# Reading the interface of a minibinder for type II secretion system protein H

The starting design is a 66-residue minibinder with three helices, modelled against type II secretion system protein H from Sinobacterium.

Target sequence: MHTLIPPSKQFGTTLIEILTVLAIITTLSSQLGGFEHLLIRQRITADGLTLQQLLSLARYNAVRHNDNVVVCPYSNQRCSNNWNNAISVFSDHDGNKQINDNDQLLRVWQSEGRDSDISWNNRRYLSFKANGMNKNPGTFTLCPKHGEDKDKQAKMLTINMGGRSYFQKDHNQDGIVESYNAGPDCE

Starting binder: SDDEYNNFQIDNMMYDVTPEMVAEWLEDRDGDPDYEKDMSPEERKRYRRMMRMLRERLREMREAQQ

Predicted starting complex, target first:
């Protein structure tokens, strides 16, 4: 029976068509977990690269201005332990780890828009000398804030004596980056 | 062991550096008597052991060059 009811043509959607659309949506939704892990890894990597650029800026300014440059999470006129806060780069002429009247604030990396929880394993700061060397060699750990298998998405960035940085590798090929006895431990 | 951990940390610190850079870094450390001031007794013990191991590593590097 052919009925010409133009305003109600949409009444003709079949149960099979609806079930097919739902099956497609469900199948596509099940694939999103893998895509989300890729996006998280990309975001953590981007934070790691931004941190590396921040350290390079600090080192460059130490050399250029023949002065000490400090990198730390700065608040209440001191370096704190919370690297999830804004991270400051500043000249530190007298070596007291404070921004005095003669010191210059060079850069602030705000916490907004960062996707990583960041920790540092040596003192509360890094300090670059005028010759480019780093007083506090150590390793940053960057962990995803959310998700499962956080260790597999983590990055570790090491800064050597010379003030150069490099990302740690997956030394034992288990899918997780390692520094000896100190895997990322994001969980 | 503690020595294995310290050796790995020393390897990270010295990655892609020359013996001359290591020596200069150690001289800067010797010229900064206040560096240890904020360390706990346990931190200072570990730091001093690591510094002894680093000096021995430098000595070995220089001997291998001759």
């Amino acid at each position: 029976m052919h009925t010409l009811i133009p305003p109600s043509k949409q009444f003709g959607t079949t149960l099979i068509e609806i079930l097919t659309v739902l099956a497609i949506i469900t199948t596509l939704s099940s694939q999103l977990g893998g895509f989300e892990h890729l996006l998280i890894r990309q975001r953590i990597t981007a934070d790691g690269l931004t941190l590396q650029q921040l350290l390079s800026l600090a080192r460059y300014n130490a050399v250029r201005h023949n002065d000490n440059v400090v990198v730390c999470p700065y608040s209440n006129q001191r370096c704190s332990n919370n690297w999830n806060n804004a991270i400051s780069v500043f000249s530190d002429h007298d070596g007291n780890k404070q921004i005095n009247d003669n010191d210059q604030l060079l850069r602030v990396w705000q916490s907004e828009g960062r996707d990583s929880d960041i920790s540092w394993n040596n003192r509360r700061y890094l300090s670059f000398k005028a010759n480019g060397m780093n007083k506090n060699p150590g390793t940053f750990t960057l962990c995803p804030k959310h998700g499962e298998d956080k260790d597999k998405q983590a990055k570790m960035l090491t800064i050597n004596m010379g003030g150069r940085s490099y990302f740690q590798k997956d030394h034992n090929q288990d899918g997780i980056v390692e520094s000896y006895n100190a895997g990322p431990d994001c969980e | 062991s503690d020595d294995e951990y310290n050796n790995f940390q020393i390897d990270n610190m010295m990655y892609d550096v020359t013996p001359e850079m290591v020596a200069e870094w150690l001289e800067d450390r010797d010229g900064d008597p206040d560096y240890e001031k904020d360390m706990s007794p346990e931190e200072r013990k570990r730091y001093r052991r690591m510094m002894r191991m680093l000096r021995e590593r430098l000595r070995e590097m220089r001997e291998a060059q001759q």

The binder's first helix lies across target T158, Y166 and Q168, with binder F8 against the target loop holding S179 and Y180. Binder M13, M14, V22, W25 and L54 gather around target M161. The second helix also meets target M133 and P137, while binder D16, D28 and D38 form salt bridges with target R164, K129 and R123, respectively.

All structures and outcomes here are computed, and none comes from a lab measurement. Each candidate is compared with the parent sequence, meaning the best design up to that point. Edits always refer to binder residues.

## 1. W25F

W25F, in the second helix, is predicted to be helpful. Tryptophan touches target M133, P137 and M161 and hydrogen-bonds to the backbone of target N134. Phenylalanine keeps only the P137 and M161 contacts, but binder M21 now reaches M133, and binder E24 gains a salt bridge with target K129. The smaller ring may let the helix settle better, even though binder M14 and Y35 lose contacts. This candidate becomes the parent sequence.

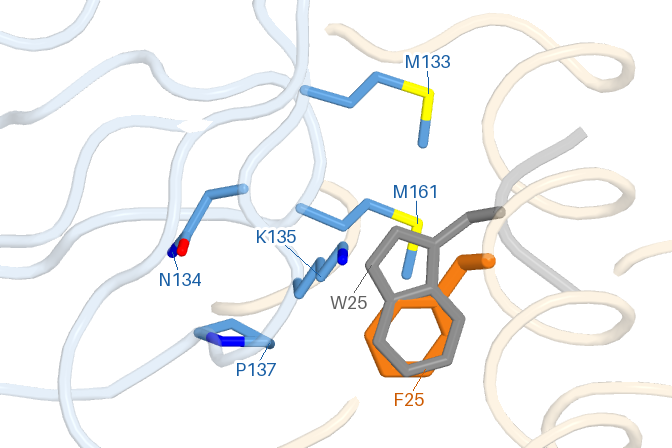
W25F near target M133, N134, P137 and M161, with the old side chain in gray, the new one in orange and target residues in blue. In every panel, a dashed line is a polar contact in that particular model; the description keeps to bonds found in a majority of the models.

## 2. D28L

The prediction for D28L is harmful. Aspartate in the second helix pairs with target K129, whereas leucine only grazes K129 and K135. Binder E24 also loses its bridge to K129, and a new one between binder D32 and target K135 does not make up the difference. An acid probably suits this lysine-rich patch better than a hydrocarbon does, and D28 stays.

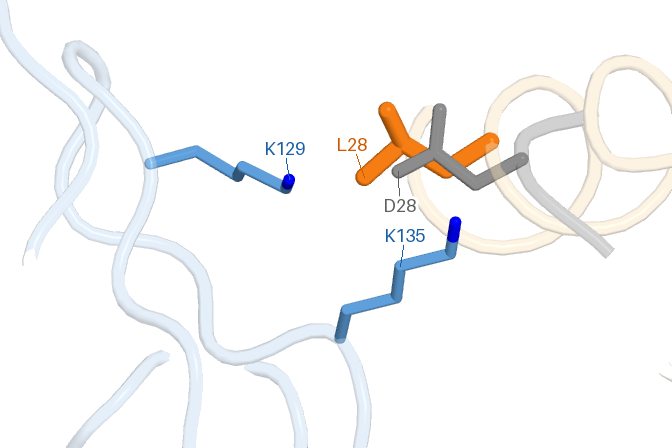
D28L beside target K129 and K135.

## 3. D16W, V17F and D38W

Together, D16W, V17F and D38W are predicted to be very harmful. In the parent sequence, these loop residues supply a salt bridge to target R164 (D16), a contact with target M161 (V17) and a faint touch on target R123 (D38). The candidate cannot be placed reliably on the target and is dropped. Three large rings and two lost charges offer plausible reasons, but no single edit can be blamed.

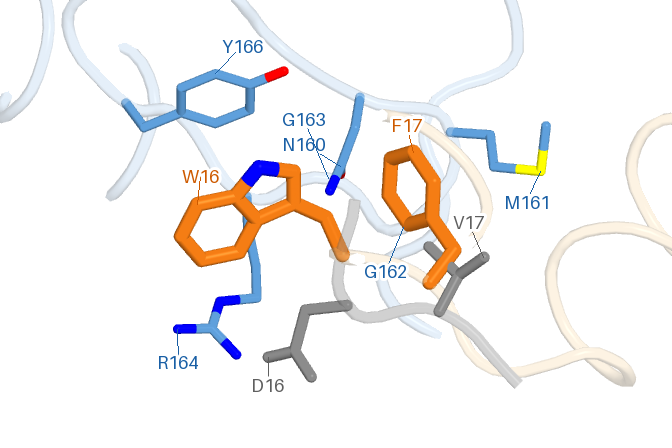
V17F and D16W laid onto the earlier design's pose, near target N160, M161, R164 and Y166.

## 4. D28N, Y35H and L54I

The combination of D28N, Y35H and L54I is also predicted to be very harmful. Asparagine lacks the charge to bridge to target K129, and histidine gives up the hold that Y35 has on target R123 and R124. Isoleucine still touches target M161. The whole binder shifts, pulling its F8 off target S179 and Y180. The result fits a need for an acid at 28, though it does not isolate that edit. The parent sequence stands.

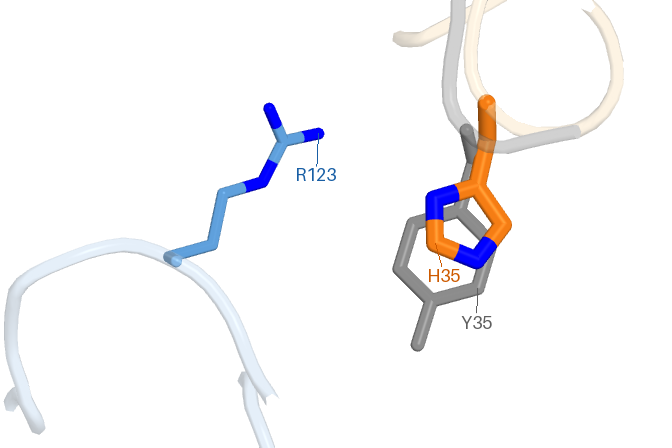
Y35H near target R123, with the old binder laid onto the new pose.

## 5. N12H

N12H, in the first helix, is predicted to be harmless, with no clear gain. Asparagine touches target T158 and hydrogen-bonds to Y166, Q168 and the backbone of S179. Histidine keeps a bond to Y166 and lays its ring against T158, Y166 and Q168. Broader packing seems to offset the lost hydrogen bonds. The edit is not kept at this point.

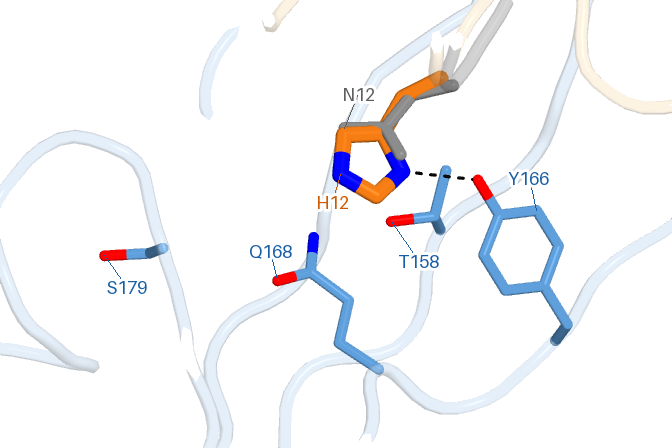
N12H among target T158, Y166, Q168 and S179.

## 6. M13Y, D16E and M21G

A very harmful effect is predicted for M13Y, D16E and M21G together. In the parent sequence, M13 nestles against target P137 and M161 and shares a backbone hydrogen bond with M161. Binder D16 pairs with target R164, and binder M21 covers target M133. No trustworthy pose emerges for the candidate, which is discarded. Tyrosine could crowd its site, glutamate could misplace the charge, or glycine could loosen the second helix.

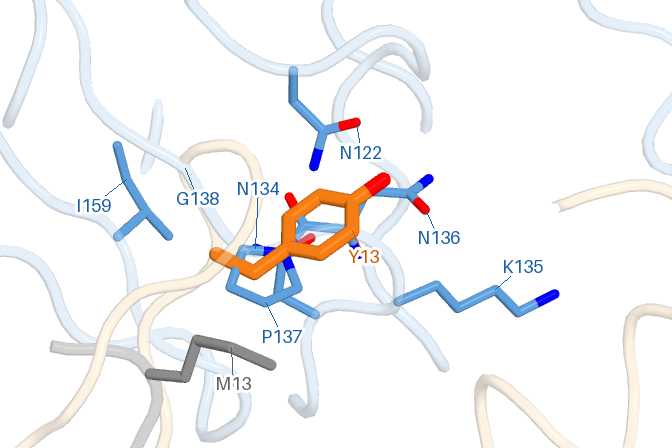
M13Y laid onto the earlier design's pose, near target N134, K135, N136 and P137.

## 7. E4A

E4A comes out as harmless in the prediction. Neither glutamate nor alanine makes a lasting target contact from this spot early in the first helix, so there is apparently little to gain or lose. The parent sequence keeps E4.

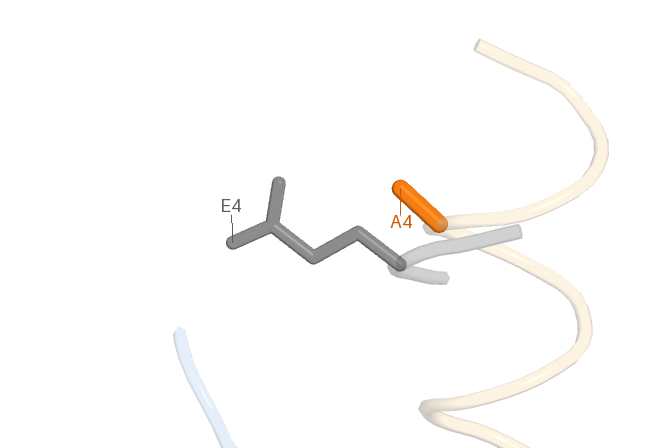
E4A, with no target residue close enough to be drawn.

## 8. Y5N

One position along, Y5N is predicted to be harmful. The binder's tyrosine rests against target Y180, and the smaller, polar asparagine finds no consistent partner. No other contact changes stand out, so the lost aromatic packing is the likely cost. Y5 stays.

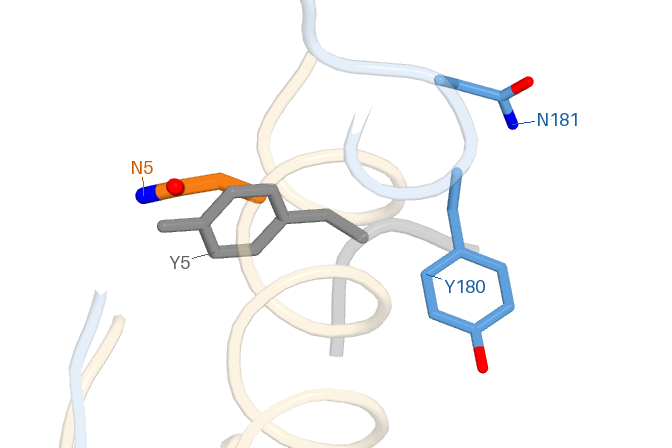
Y5N beside target Y180 and N181.

## 9. F8V

Swapping in valine with F8V is predicted to be harmful too. Phenylalanine spans target S179 and Y180, while valine reaches only Y180. Binder N12 picks up contacts with that loop but loses its bond to target Q168, and binder Y5 comes away from Y180. A short, branched side chain seems too small to support this end of the interface, and the edit is dropped.

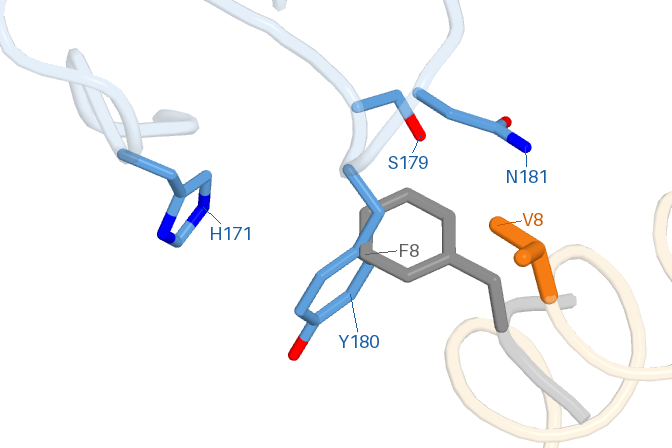
F8V near target H171, S179 and Y180.

## 10. F8Y, N12H and Y15H

As a set, F8Y, N12H and Y15H are predicted to be helpful. Tyrosine at 8 keeps the ring against target S179 and Y180 and adds a hydrogen bond to Q168. H12 again trades hydrogen bonds for packing across target T158, Y166 and Q168. H15, like the tyrosine it replaces, touches target Y166 and bonds to N160 through its backbone.

Since N12H alone changes little, the new bond from Y8 is an appealing explanation, but no candidate tests F8Y separately. All three edits enter the parent sequence.

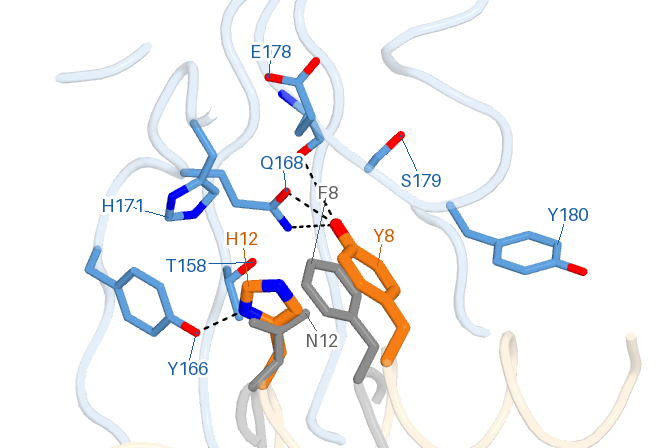
N12H and F8Y near target T158, Y166, Q168, S179 and Y180.

## 11. Y8E, Y35M and D38N

Y8E, Y35M and D38N make a candidate whose edits are predicted to be very harmful. They replace the ring facing target Q168, S179 and Y180, the ring against target R124, and an acid whose backbone bonds to target R123. The resulting pose is too uncertain to read contacts from. Disturbing two separate patches at once may be too much, and none of the edits is kept.

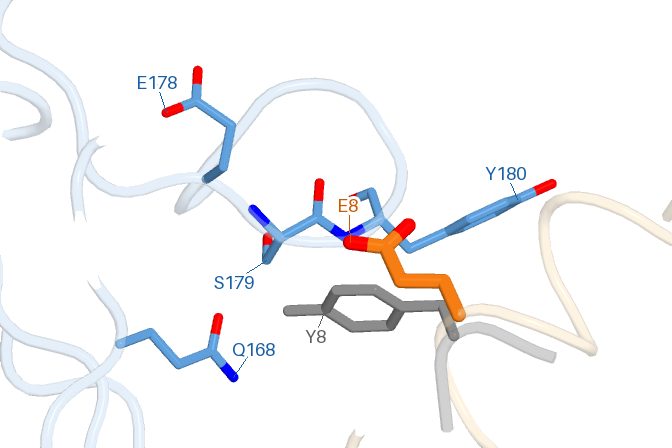
Y8E laid onto the earlier design's pose, near target Q168, E178, S179 and Y180.

## 12. Q9R

For Q9R, in the first helix, the predicted effect is helpful. Glutamine hydrogen-bonds to target N121, whereas arginine merely brushes N121, N122 and P137. Elsewhere, binder V17 gains a contact with target N160. These contacts do not really explain the improvement. R9 joins the parent sequence.

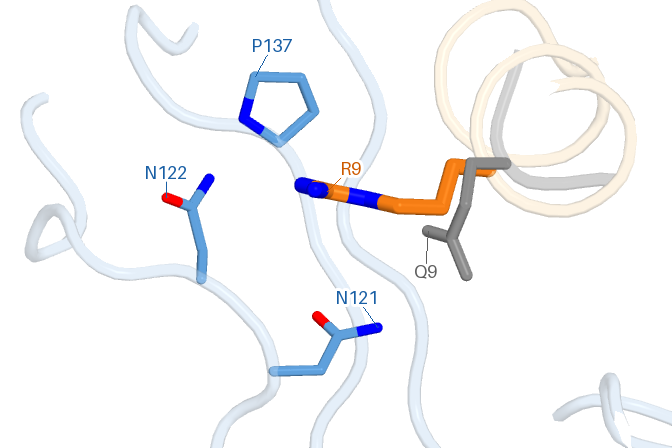
Q9R near target N121, N122 and P137.

## 13. M21E, F25H and L54M

Taken together, M21E, F25H and L54M are predicted to be harmless. Glutamate keeps the contact with target M133 and adds a salt bridge to R164. Histidine still meets target P137 and M161, and methionine still meets M161. Preserving this packing may be why the set is tolerated, although gains and losses could be cancelling. The added bridge brings no clear net benefit, so the parent sequence is unchanged.

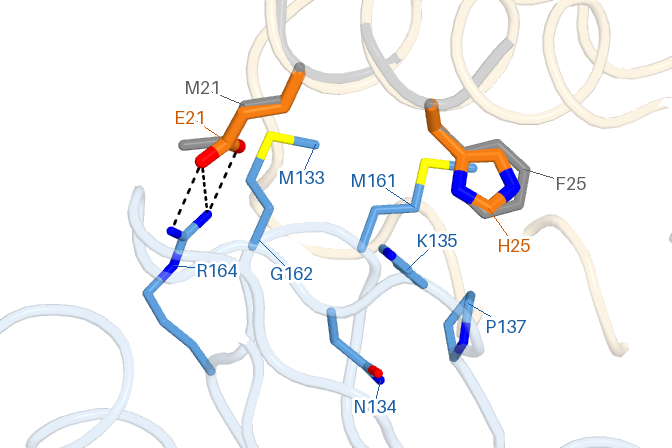
F25H and M21E near target M133, P137, M161 and R164.

## 14. E24Q, R29E and L54F

The prediction marks E24Q, R29E and L54F as very harmful in combination. Glutamine still touches target M133 but loses the salt bridge to K129 and the hydrogen bond to N131. Glutamate at 29 loses arginine's bond to the backbone of target K135. Phenylalanine remains against target M161, yet the binder shifts, and its H12 leaves target T158 and Y166. Lost polar anchors or added bulk could each be responsible. The candidate is set aside.

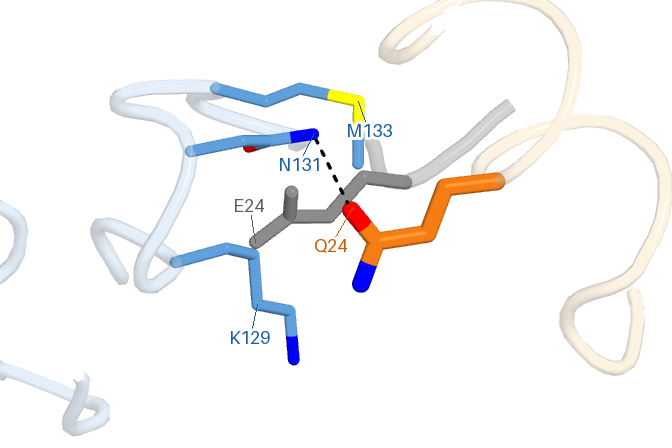
E24Q near target K129, N131 and M133, with the old binder laid onto the new pose.

## 15. R29K

On its own, R29K is predicted to be harmless. Lysine preserves the hydrogen bond to the backbone of target K135 and adds one to N136, while binder Y35 loses its contacts with target R124. Either long, basic side chain appears able to serve as the donor here, which glutamate cannot do. With no clear gain, R29 stays.

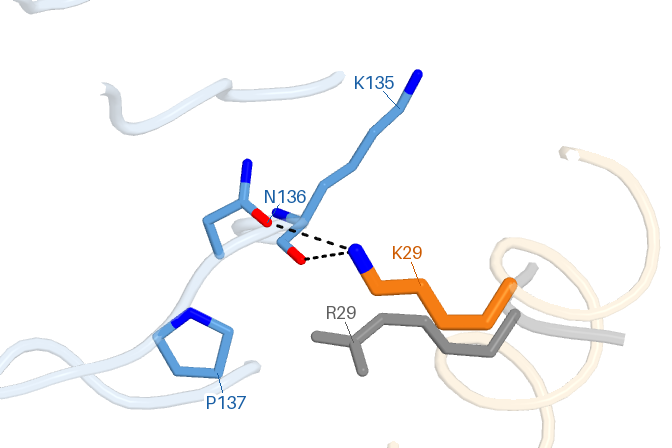
R29K beside target K135, N136 and P137.

## 16. D38W

D38W, now without companion edits, is predicted to be harmful. The aspartate's backbone bonds to target R123, which tryptophan only skims. Binder Y35 also loses its hold on target R124 and bonds to N122 instead. Because the lost bond at 38 comes from the backbone, the bulky ring may act by reshaping the binder's loop. Removing an acid near two arginines could also contribute. The edit is dropped.

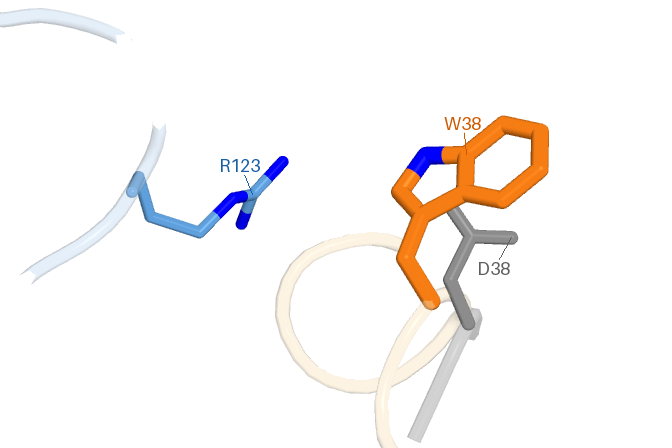
D38W beside target R123.

## 17. E4D

E4D is predicted to be harmless. In this parent sequence, E4 touches target Y180, and the shorter aspartate does not hold that contact. As with alanine earlier, the effect is negligible, suggesting that position 4 is peripheral. E4 is retained.

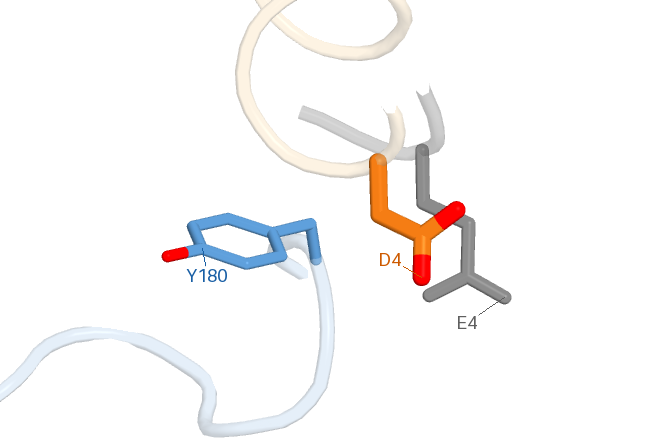
E4D near target Y180.

## What this target wants from a binder

The best design overall is candidate 12, which carries F8Y, Q9R, N12H, Y15H and W25F. It is predicted to be far better than the start, with a confidently modelled interface.

Final binder: SDDEYNNYRIDHMMHDVTPEMVAEFLEDRDGDPDYEKDMSPEERKRYRRMMRMLRERLREMREAQQ

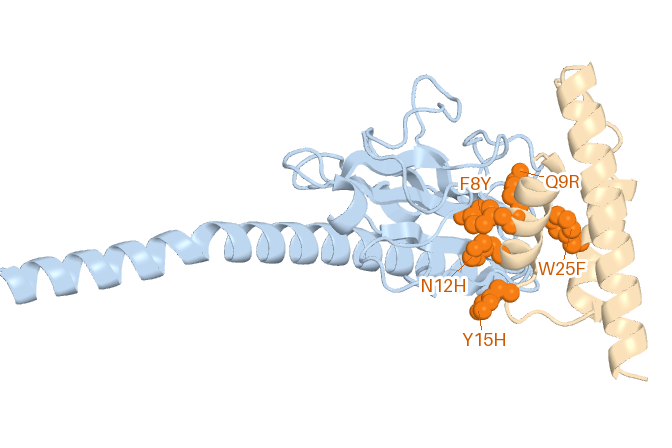
The whole final complex, with the target in pale blue, the binder in pale orange and the side chains that differ from the start as orange spheres.

Around target S179 and Y180, the predictions favor aromatic rings at binder positions 5 and 8, with tyrosine at 8 also able to bond to target Q168. Position 12 accepts asparagine or histidine against target T158 and Y166. Arginine is favored over glutamine at 9 for unclear reasons, and position 4 is permissive.

In the middle, target M161, P137 and M133 are covered by largely nonpolar side chains at binder positions 13, 14, 21, 22, 25 and 54. Phenylalanine is favored over tryptophan at 25, the only one of these tested alone.

Along the target's basic edge, the predictions favor an acid at binder position 28 for target K129, probably supported by another at 24. Arginine or lysine at 29 can reach the backbone of target K135. Binder Y35 and D38 lie along target R124 and R123, with aspartate favored over tryptophan at 38.

The predictions argue against small side chains in place of the rings at 5 and 8, a hydrophobic residue at 28, and bulk at 38. The largest predicted losses all come from triple edits, so they warn against those combinations without showing which edit does the damage.